# Designing a nanobody against N-acyltransferase YncA

The target, YncA from Thalassobacter (possibly a single domain): MTLINDVIAQPHITFRAAPKTDAEIEALIAGPAWVAERDGHVVGYAAYGPFRGSDGYRHTAEHSIAITDAAHGTGLGRALMSTLEEAAQRDNIRTLVAGISGSNPAGIAFHTAVGFVPAGTLPNVGYKAGAWHDLIFMTKALAPAQGA

The starting nanobody, numbered sequentially along its chain: QVQLQESGGGLVQAGGSLRLSCAASGRTDDIYVMGWFRKAPGKEREFVAAIKLSGGTTYYADSVKGRFAFSRDNAKNTVYLQMNSLKPEDTAVYYCVARDYGYRSLTKPEYYQYWGQGTQVTVSS

Here is the predicted structure of the unmutated complex.
Amino acid sequence: MTLINDVIAQPHITFRAAPKTDAEIEALIAGPAWVAERDGHVVGYAAYGPFRGSDGYRHTAEHSIAITDAAHGTGLGRALMSTLEEAAQRDNIRTLVAGISGSNPAGIAFHTAVGFVPAGTLPNVGYKAGAWHDLIFMTKALAPAQGA
Amino acid sequence: QVQLQESGGGLVQAGGSLRLSCAASGRTDDIYVMGWFRKAPGKEREFVAAIKLSGGTTYYADSVKGRFAFSRDNAKNTVYLQMNSLKPEDTAVYYCVARDYGYRSLTKPEYYQYWGQGTQVTVSS
């Protein structure tokens, strides 16, 4: 049973593709995006796109995922991540990369829990709210899609 | 190791129709996207249309949306581009393209590993 089935059983949570705009057509370099809604409010999103532009990295994508505090502990993060991973497999992505601020231990813990492993740290490359932060990379290998 | 063979080009009057075909051979299991680009004299290669083979989703350039339709024959590893309401500005060499992944921009020629030799479409007024 996939994590999506577990989240679908929860009341008031739905997944849908983010709306596409003219800017999204021009930026078809980004992968798919999803939002999770509860009672008409966005409570989470996930998306992936190129890790690097060179052709040699075409099977590697970088993703982002965000969940509101109110949705923590509901399984939503795992469901979004599972949905994203299945789509990435269908796009022939074999590696996902997460870039996580060192100031975000919850993000690191989440990615560890869903099977990412540390892959390196770039010290003091992020600047936010007047402070410098490390960028921590984590990776997860994906199996080929069924019927690939 | 994928070969792409276009056919179906030709001369047609404005308002007319043509159907382009592209047959893929070789390691066709490695194909995730097929599509069409075109090159008119004095212009850069321009995205026309693409299909993601997983799920069958089609994408079109704004200049052809509503006039061109993509389809495929899974049994023959062949895709088709039905071109209707043709205009003189559609005159170009049309190239079939393919690539072994599905997620990056569909509109950049450098993201396609496999290119056919091209077929000429000429739309006269």

All structures and outcomes here are computed predictions, untested by experiment.

## Trial 1: D100E

What happens when binder Asp100, in CDR3, lengthens to glutamate?

Result: The edit is predicted to be damaging and is dropped. Asp100 forms a salt bridge with target Arg58 and a backbone hydrogen bond to target Asn92, whereas the variant cannot be placed reliably. The charge is unchanged, so length probably matters.

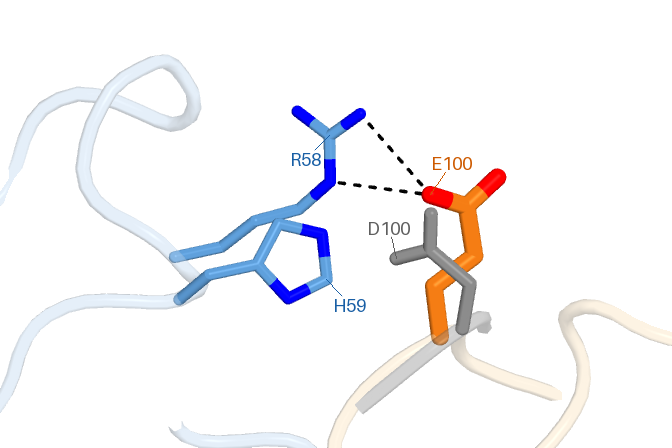
D100E near target Arg58 and His59, with the old side chain gray, the new one orange and target residues blue. Throughout, dashed lines are the polar contacts of just the one model drawn; the text counts only contacts that most of the models share.

## Trial 2: S54I

How does isoleucine fare in place of Ser54 in the binder's CDR2?

Result: It is predicted to be tolerated, without gain, so the parent sequence stays. Serine grazes target Arg90, while isoleucine rests against it, apparently adding too little to matter.

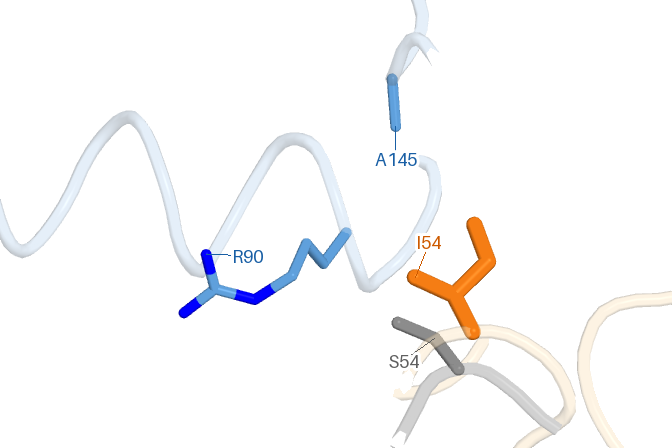
S54I beside target Arg90 and Ala145.

## Trial 3: Y103V

What does valine do at binder Tyr103, in CDR3?

Result: It is predicted to diminish binding and is discarded. Tyrosine lies against target Tyr48, Gly49, Pro50, Arg58, Asp91 and Ile93, and hydrogen-bonds to the backbone of Arg58 and Thr60. The variant's placement is uncertain, perhaps because short, branched valine cannot reach across this patch.

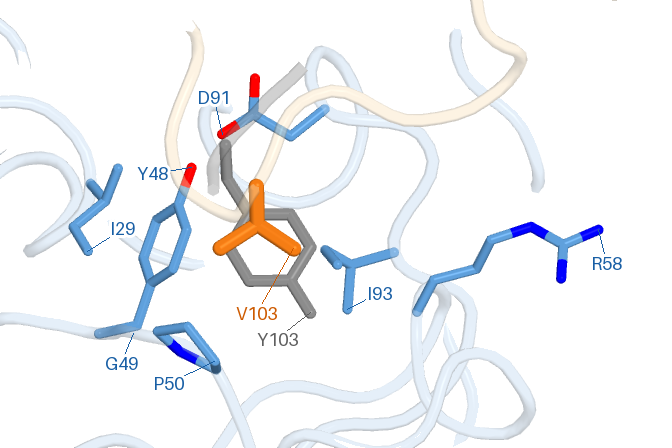
Y103V among target Tyr48, Pro50, Arg58 and Ile93.

## Trial 4: K52H+K108L

What if binder Lys52 (CDR2) becomes histidine and Lys108 (CDR3) becomes leucine?

Result: The predicted effect is negative, and neither edit is kept. No dependable binding mode emerges. In the parent sequence, Lys52 forms a salt bridge with target Asp91 and Lys108 has no lasting contact, making K52H the likelier cause.

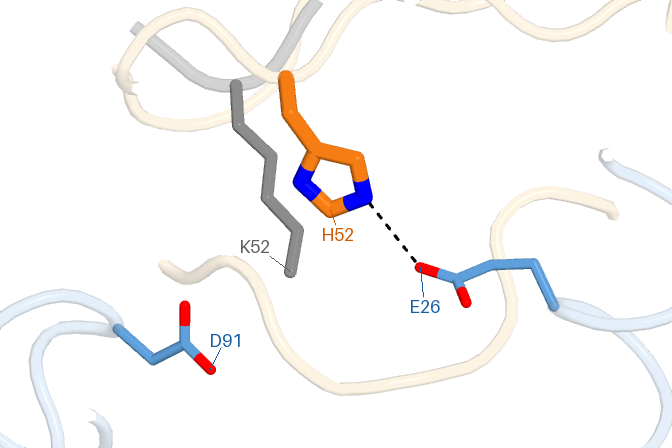
K52H with target Glu26 and Asp91.

## Trial 5: D100Y+Y103S

How does the binder's CDR3 respond to tyrosine at 100 and serine at 103?

Result: The pair is predicted to destabilize the complex and is dropped. It removes both the charge that pairs with target Arg58 and the ring covering target Tyr48 to Pro50. Either loss could explain why the variant finds no clear seat.

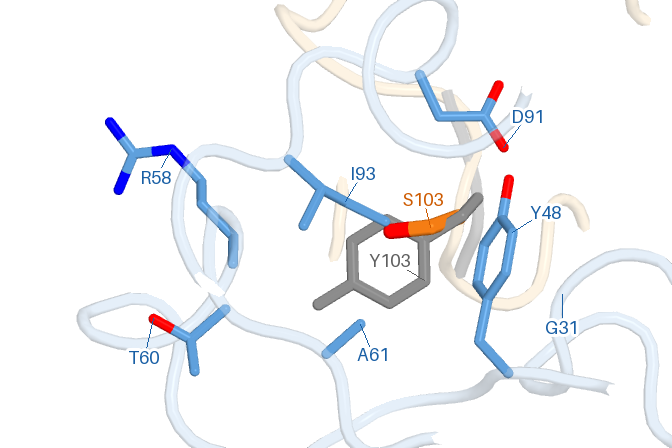
Y103S, overlaid on the parent's pose, near target Tyr48, Thr60 and Ile93.

## Trial 6: S54G+Y103M

What follows from glycine at binder position 54 with methionine at 103?

Result: The pair is predicted to boost binding and enters the parent sequence. Gly54, like serine, only brushes target Arg90. Met103 keeps target Tyr48, Gly49, Pro50 and Ile93 and adds Ala61, giving up tyrosine's hydrogen bonds and its packing against Arg58 and Asp91. A flexible, nonpolar chain may suit this largely hydrophobic patch, though neither edit is tested alone.

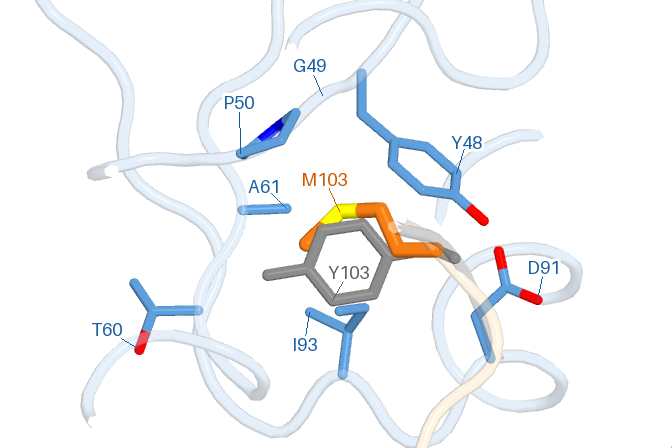
Y103M among target Tyr48, Pro50, Ala61 and Ile93.

## Trial 7: Y101N+K108Y

What if the binder's CDR3 takes asparagine at 101 and tyrosine at 108?

Result: The combination is predicted to be damaging and is set aside. Asn101 leans on target Arg58 as tyrosine does, position 108 still lacks a consistent partner, and binder Arg104 gains a salt bridge to target Asp55. These contacts do not explain the decline.

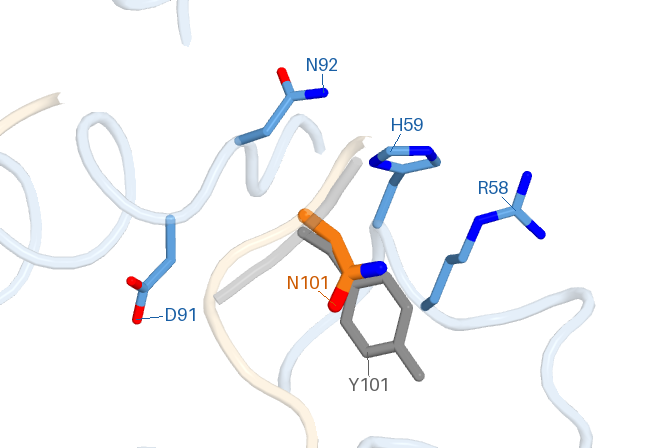
Y101N near target Arg58, His59 and Asn92.

## Trial 8: G54Y

What does tyrosine do in place of binder Gly54?

Result: It is predicted to be advantageous and joins the parent sequence. Where glycine hardly meets target Arg90, tyrosine lies against it and against Ala145, Gly147 and Ala148 at the target chain's end. The broad ring probably helps by spanning helix and tail.

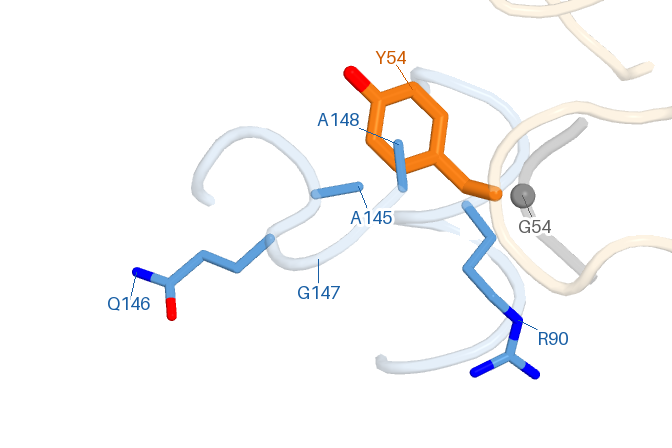
G54Y with target Arg90 and Ala145 to Ala148.

## Trial 9: Y32L+Y59I

How do aliphatic replacements for binder Tyr32 (CDR1) and Tyr59 (CDR2) fare?

Result: They are predicted to diminish binding sharply and are discarded. The variant has no trustworthy placement. Tyr32 covers target Arg90, Asp91 and Asn92 and hydrogen-bonds to Asn92, which a leucine side chain cannot do. Binder Tyr59 has no regular contact, so Y32L is the main suspect.

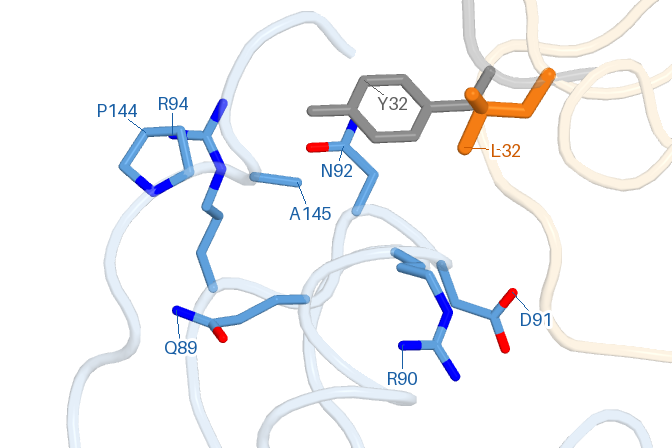
Y32L beside target Arg90, Asp91 and Asn92.

## Trial 10: Y54N

What happens when binder Tyr54 becomes asparagine?

Result: The predicted effect is negative, so tyrosine stays. Asn54 rests on target Arg90 and hydrogen-bonds to its backbone, and binder Tyr59 now meets target Leu28. These gains apparently cannot replace the ring's contact with the target's tail.

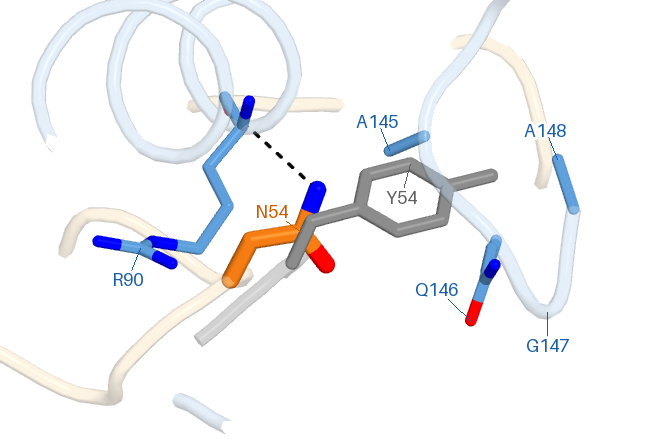
Y54N with target Arg90 and Ala145 to Ala148.

## Trial 11: G55N

What does asparagine do at Gly55 in the binder's CDR2?

Result: It is predicted to destabilize the complex severely and is dropped. Glycine only skims target Arg90, yet the variant cannot be positioned with confidence. The loop may need glycine's small size or backbone freedom.

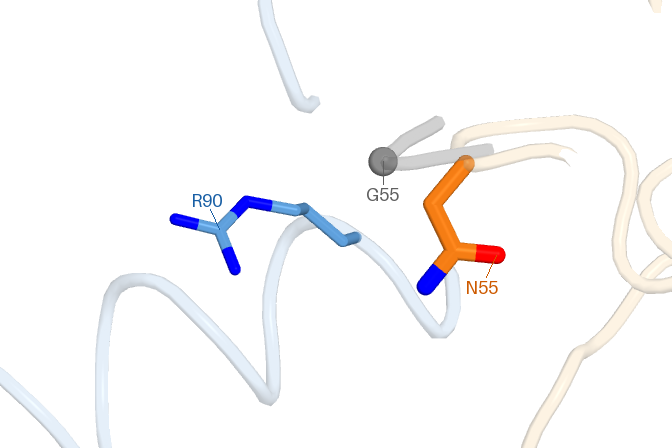
G55N near target Arg90.

## Trial 12: Y54P+Y101L

What if binder Tyr54 becomes proline and Tyr101 becomes leucine?

Result: The pair is predicted to be highly damaging, and the parent sequence stands. One ring is lost from target Arg90 and the tail, another from target Arg58, and the binding mode becomes uncertain. Proline may also distort CDR2, but the effects cannot be separated.

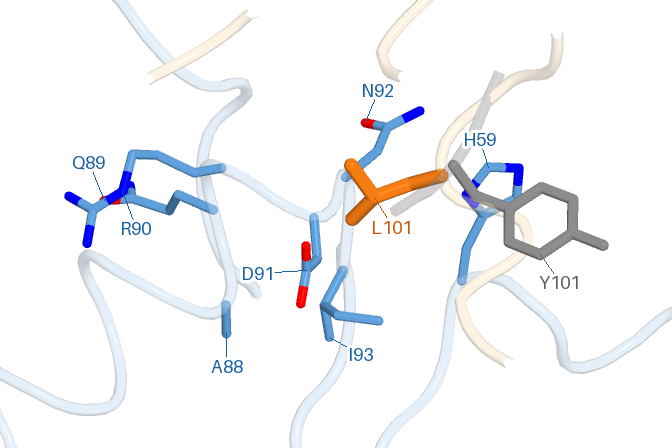
Y101L, overlaid on the parent's pose, near target His59, Asp91 and Asn92.

## Trial 13: Y32H+L53M

How does the binder fare with histidine at 32 and methionine at CDR2 position 53?

Result: The edits are predicted to diminish binding and are not kept. His32 still touches target Asn92 but loses the hydrogen bond and the contacts with Arg90 and Asp91. Position 53 grazes target Ala148 either way, suggesting that the smaller ring at 32 is responsible.

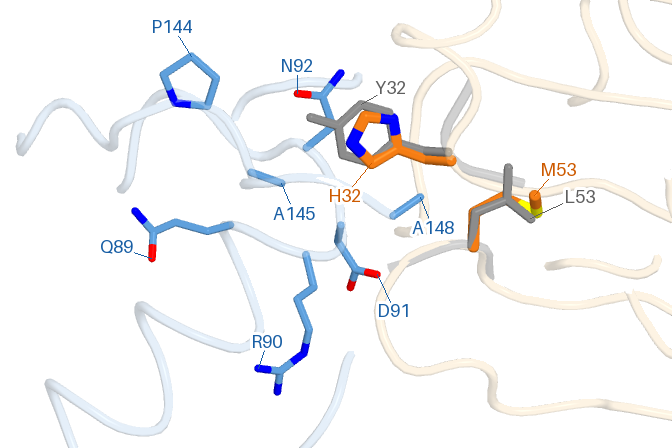
Y32H+L53M with target Arg90, Asp91, Asn92 and Ala148.

## Trial 14: K52H

What does histidine at binder position 52 do on its own?

Result: The predicted effect is strongly negative, so lysine remains. No reliable arrangement is found. Histidine, shorter and mostly uncharged, probably cannot reproduce lysine's salt bridge with target Asp91.

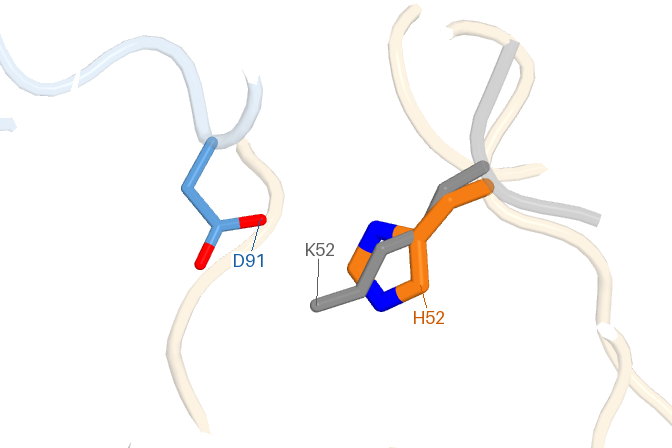
K52H beside target Asp91.

## Trial 15: G55D+D100S

What follows when binder Gly55 becomes aspartate and Asp100 becomes serine?

Result: The pair is predicted to destabilize the complex greatly and is discarded. Ser100 keeps the backbone hydrogen bond to target Asn92 but loses the Arg58 salt bridge, while binder Tyr101 gains a hydrogen bond to target Asp55. Binder position 55 still just brushes target Arg90. Losing the bridge, the glycine or both could be the cause.

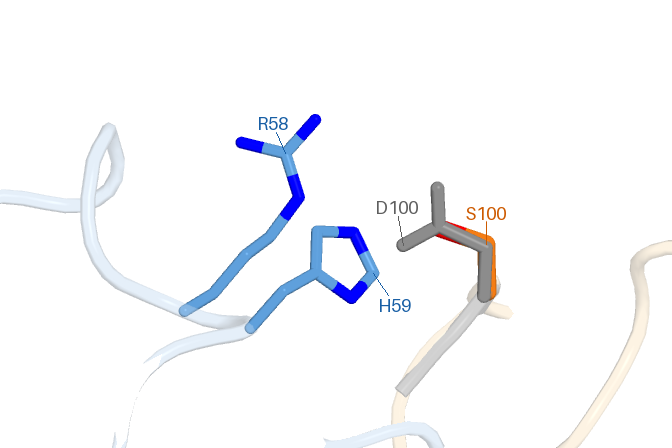
D100S near target Arg58 and His59.

## Trial 16: D100H

How does histidine fare in place of binder Asp100?

Result: It is predicted to be very damaging and is dropped. The variant's position on the target is unresolved. Histidine offers no negative charge to target Arg58, which supports the inference that this site needs aspartate.

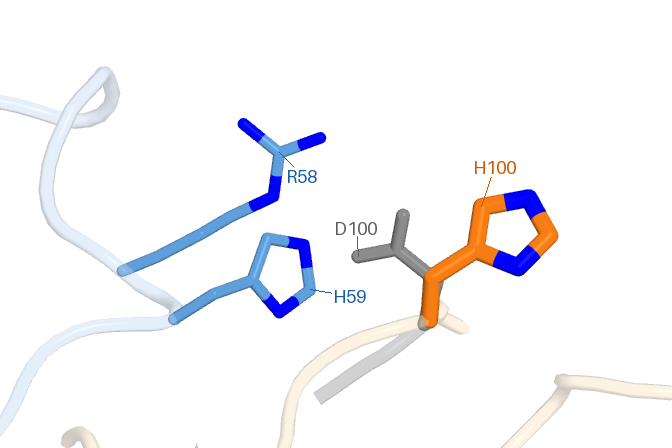
D100H, overlaid on the parent's pose, near target Arg58 and His59.

## Trial 17: Y101D+S105A

What if the binder's CDR3 takes aspartate at 101 and alanine at 105?

Result: The pair is predicted to stabilize the complex and is carried forward. Both positions keep their partners: 101 rests on target Arg58, and 105 skims target Ala27 and Leu28. Elsewhere, binder Tyr32 reaches target Ala145. Binder Arg104 trades hydrogen bonds to the backbone of target Arg52, Gly53 and Ser54 for a salt bridge with target Asp55, and now lies near the like-charged Arg58. Asp101 may ease that repulsion, though neither edit is isolated.

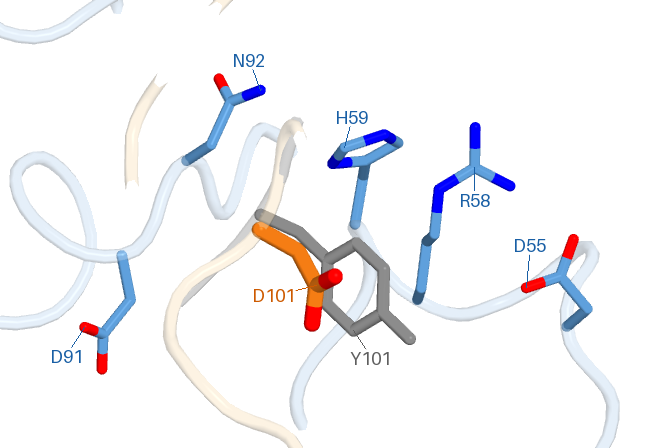
Y101D with target Asp55, Arg58 and His59.

## Trial 18: G102K+T107V

What do lysine at 102 and valine at 107 do in the binder's CDR3?

Result: They are predicted to diminish binding steeply and are not adopted. No convincing fit appears. Gly102 makes a backbone-to-backbone hydrogen bond with target Asp91, whereas Thr107 scarcely meets target Glu26. Lysine may crowd that close backbone approach.

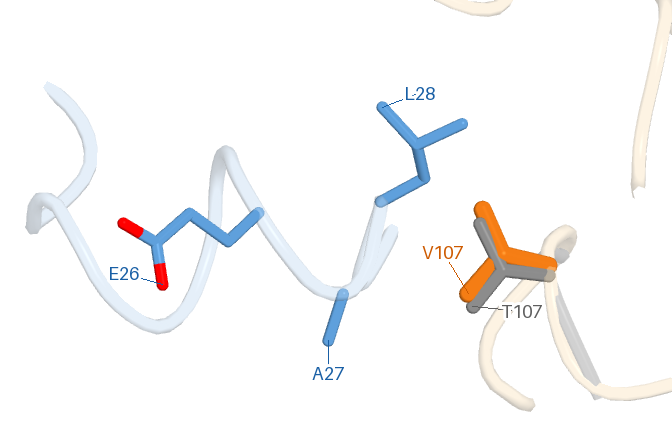
T107V, overlaid on the parent's pose, near target Glu26, Ala27 and Leu28.

## The best design: S54Y+Y101D+Y103M+S105A

This sequence has a confidently modelled interface and is predicted to be far better than the start: QVQLQESGGGLVQAGGSLRLSCAASGRTDDIYVMGWFRKAPGKEREFVAAIKLYGGTTYYADSVKGRFAFSRDNAKNTVYLQMNSLKPEDTAVYYCVARDDGMRALTKPEYYQYWGQGTQVTVSS

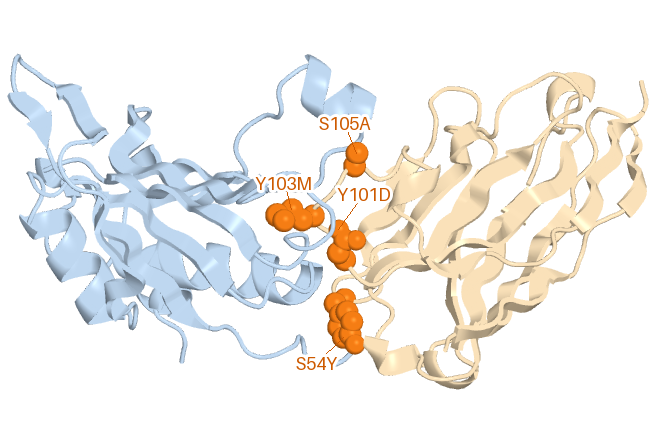
The whole final complex, target pale blue and binder pale orange, with side chains that differ from the start as orange spheres.

## What this target wants

The predictions favor two salt bridges: binder Lys52 to target Asp91, and binder Asp100 to target Arg58. They also favor tyrosines at binder positions 32 and 54, which together cover target Arg90 to Asn92 and the tail.

Supported only by paired edits are a long, nonpolar Met103 on the patch around target Tyr48 and Ile93, and an acidic Asp101 beside target Arg58, accompanied by a small Ala105. In that setting, binder Arg104 pairs with target Asp55.

The predictions disfavor altering Lys52 or Asp100, even by lengthening aspartate to glutamate. They also argue against shrinking the tyrosines at 32 and 54, placing short side chains at 103, and replacing binder Gly55 or, probably, Gly102.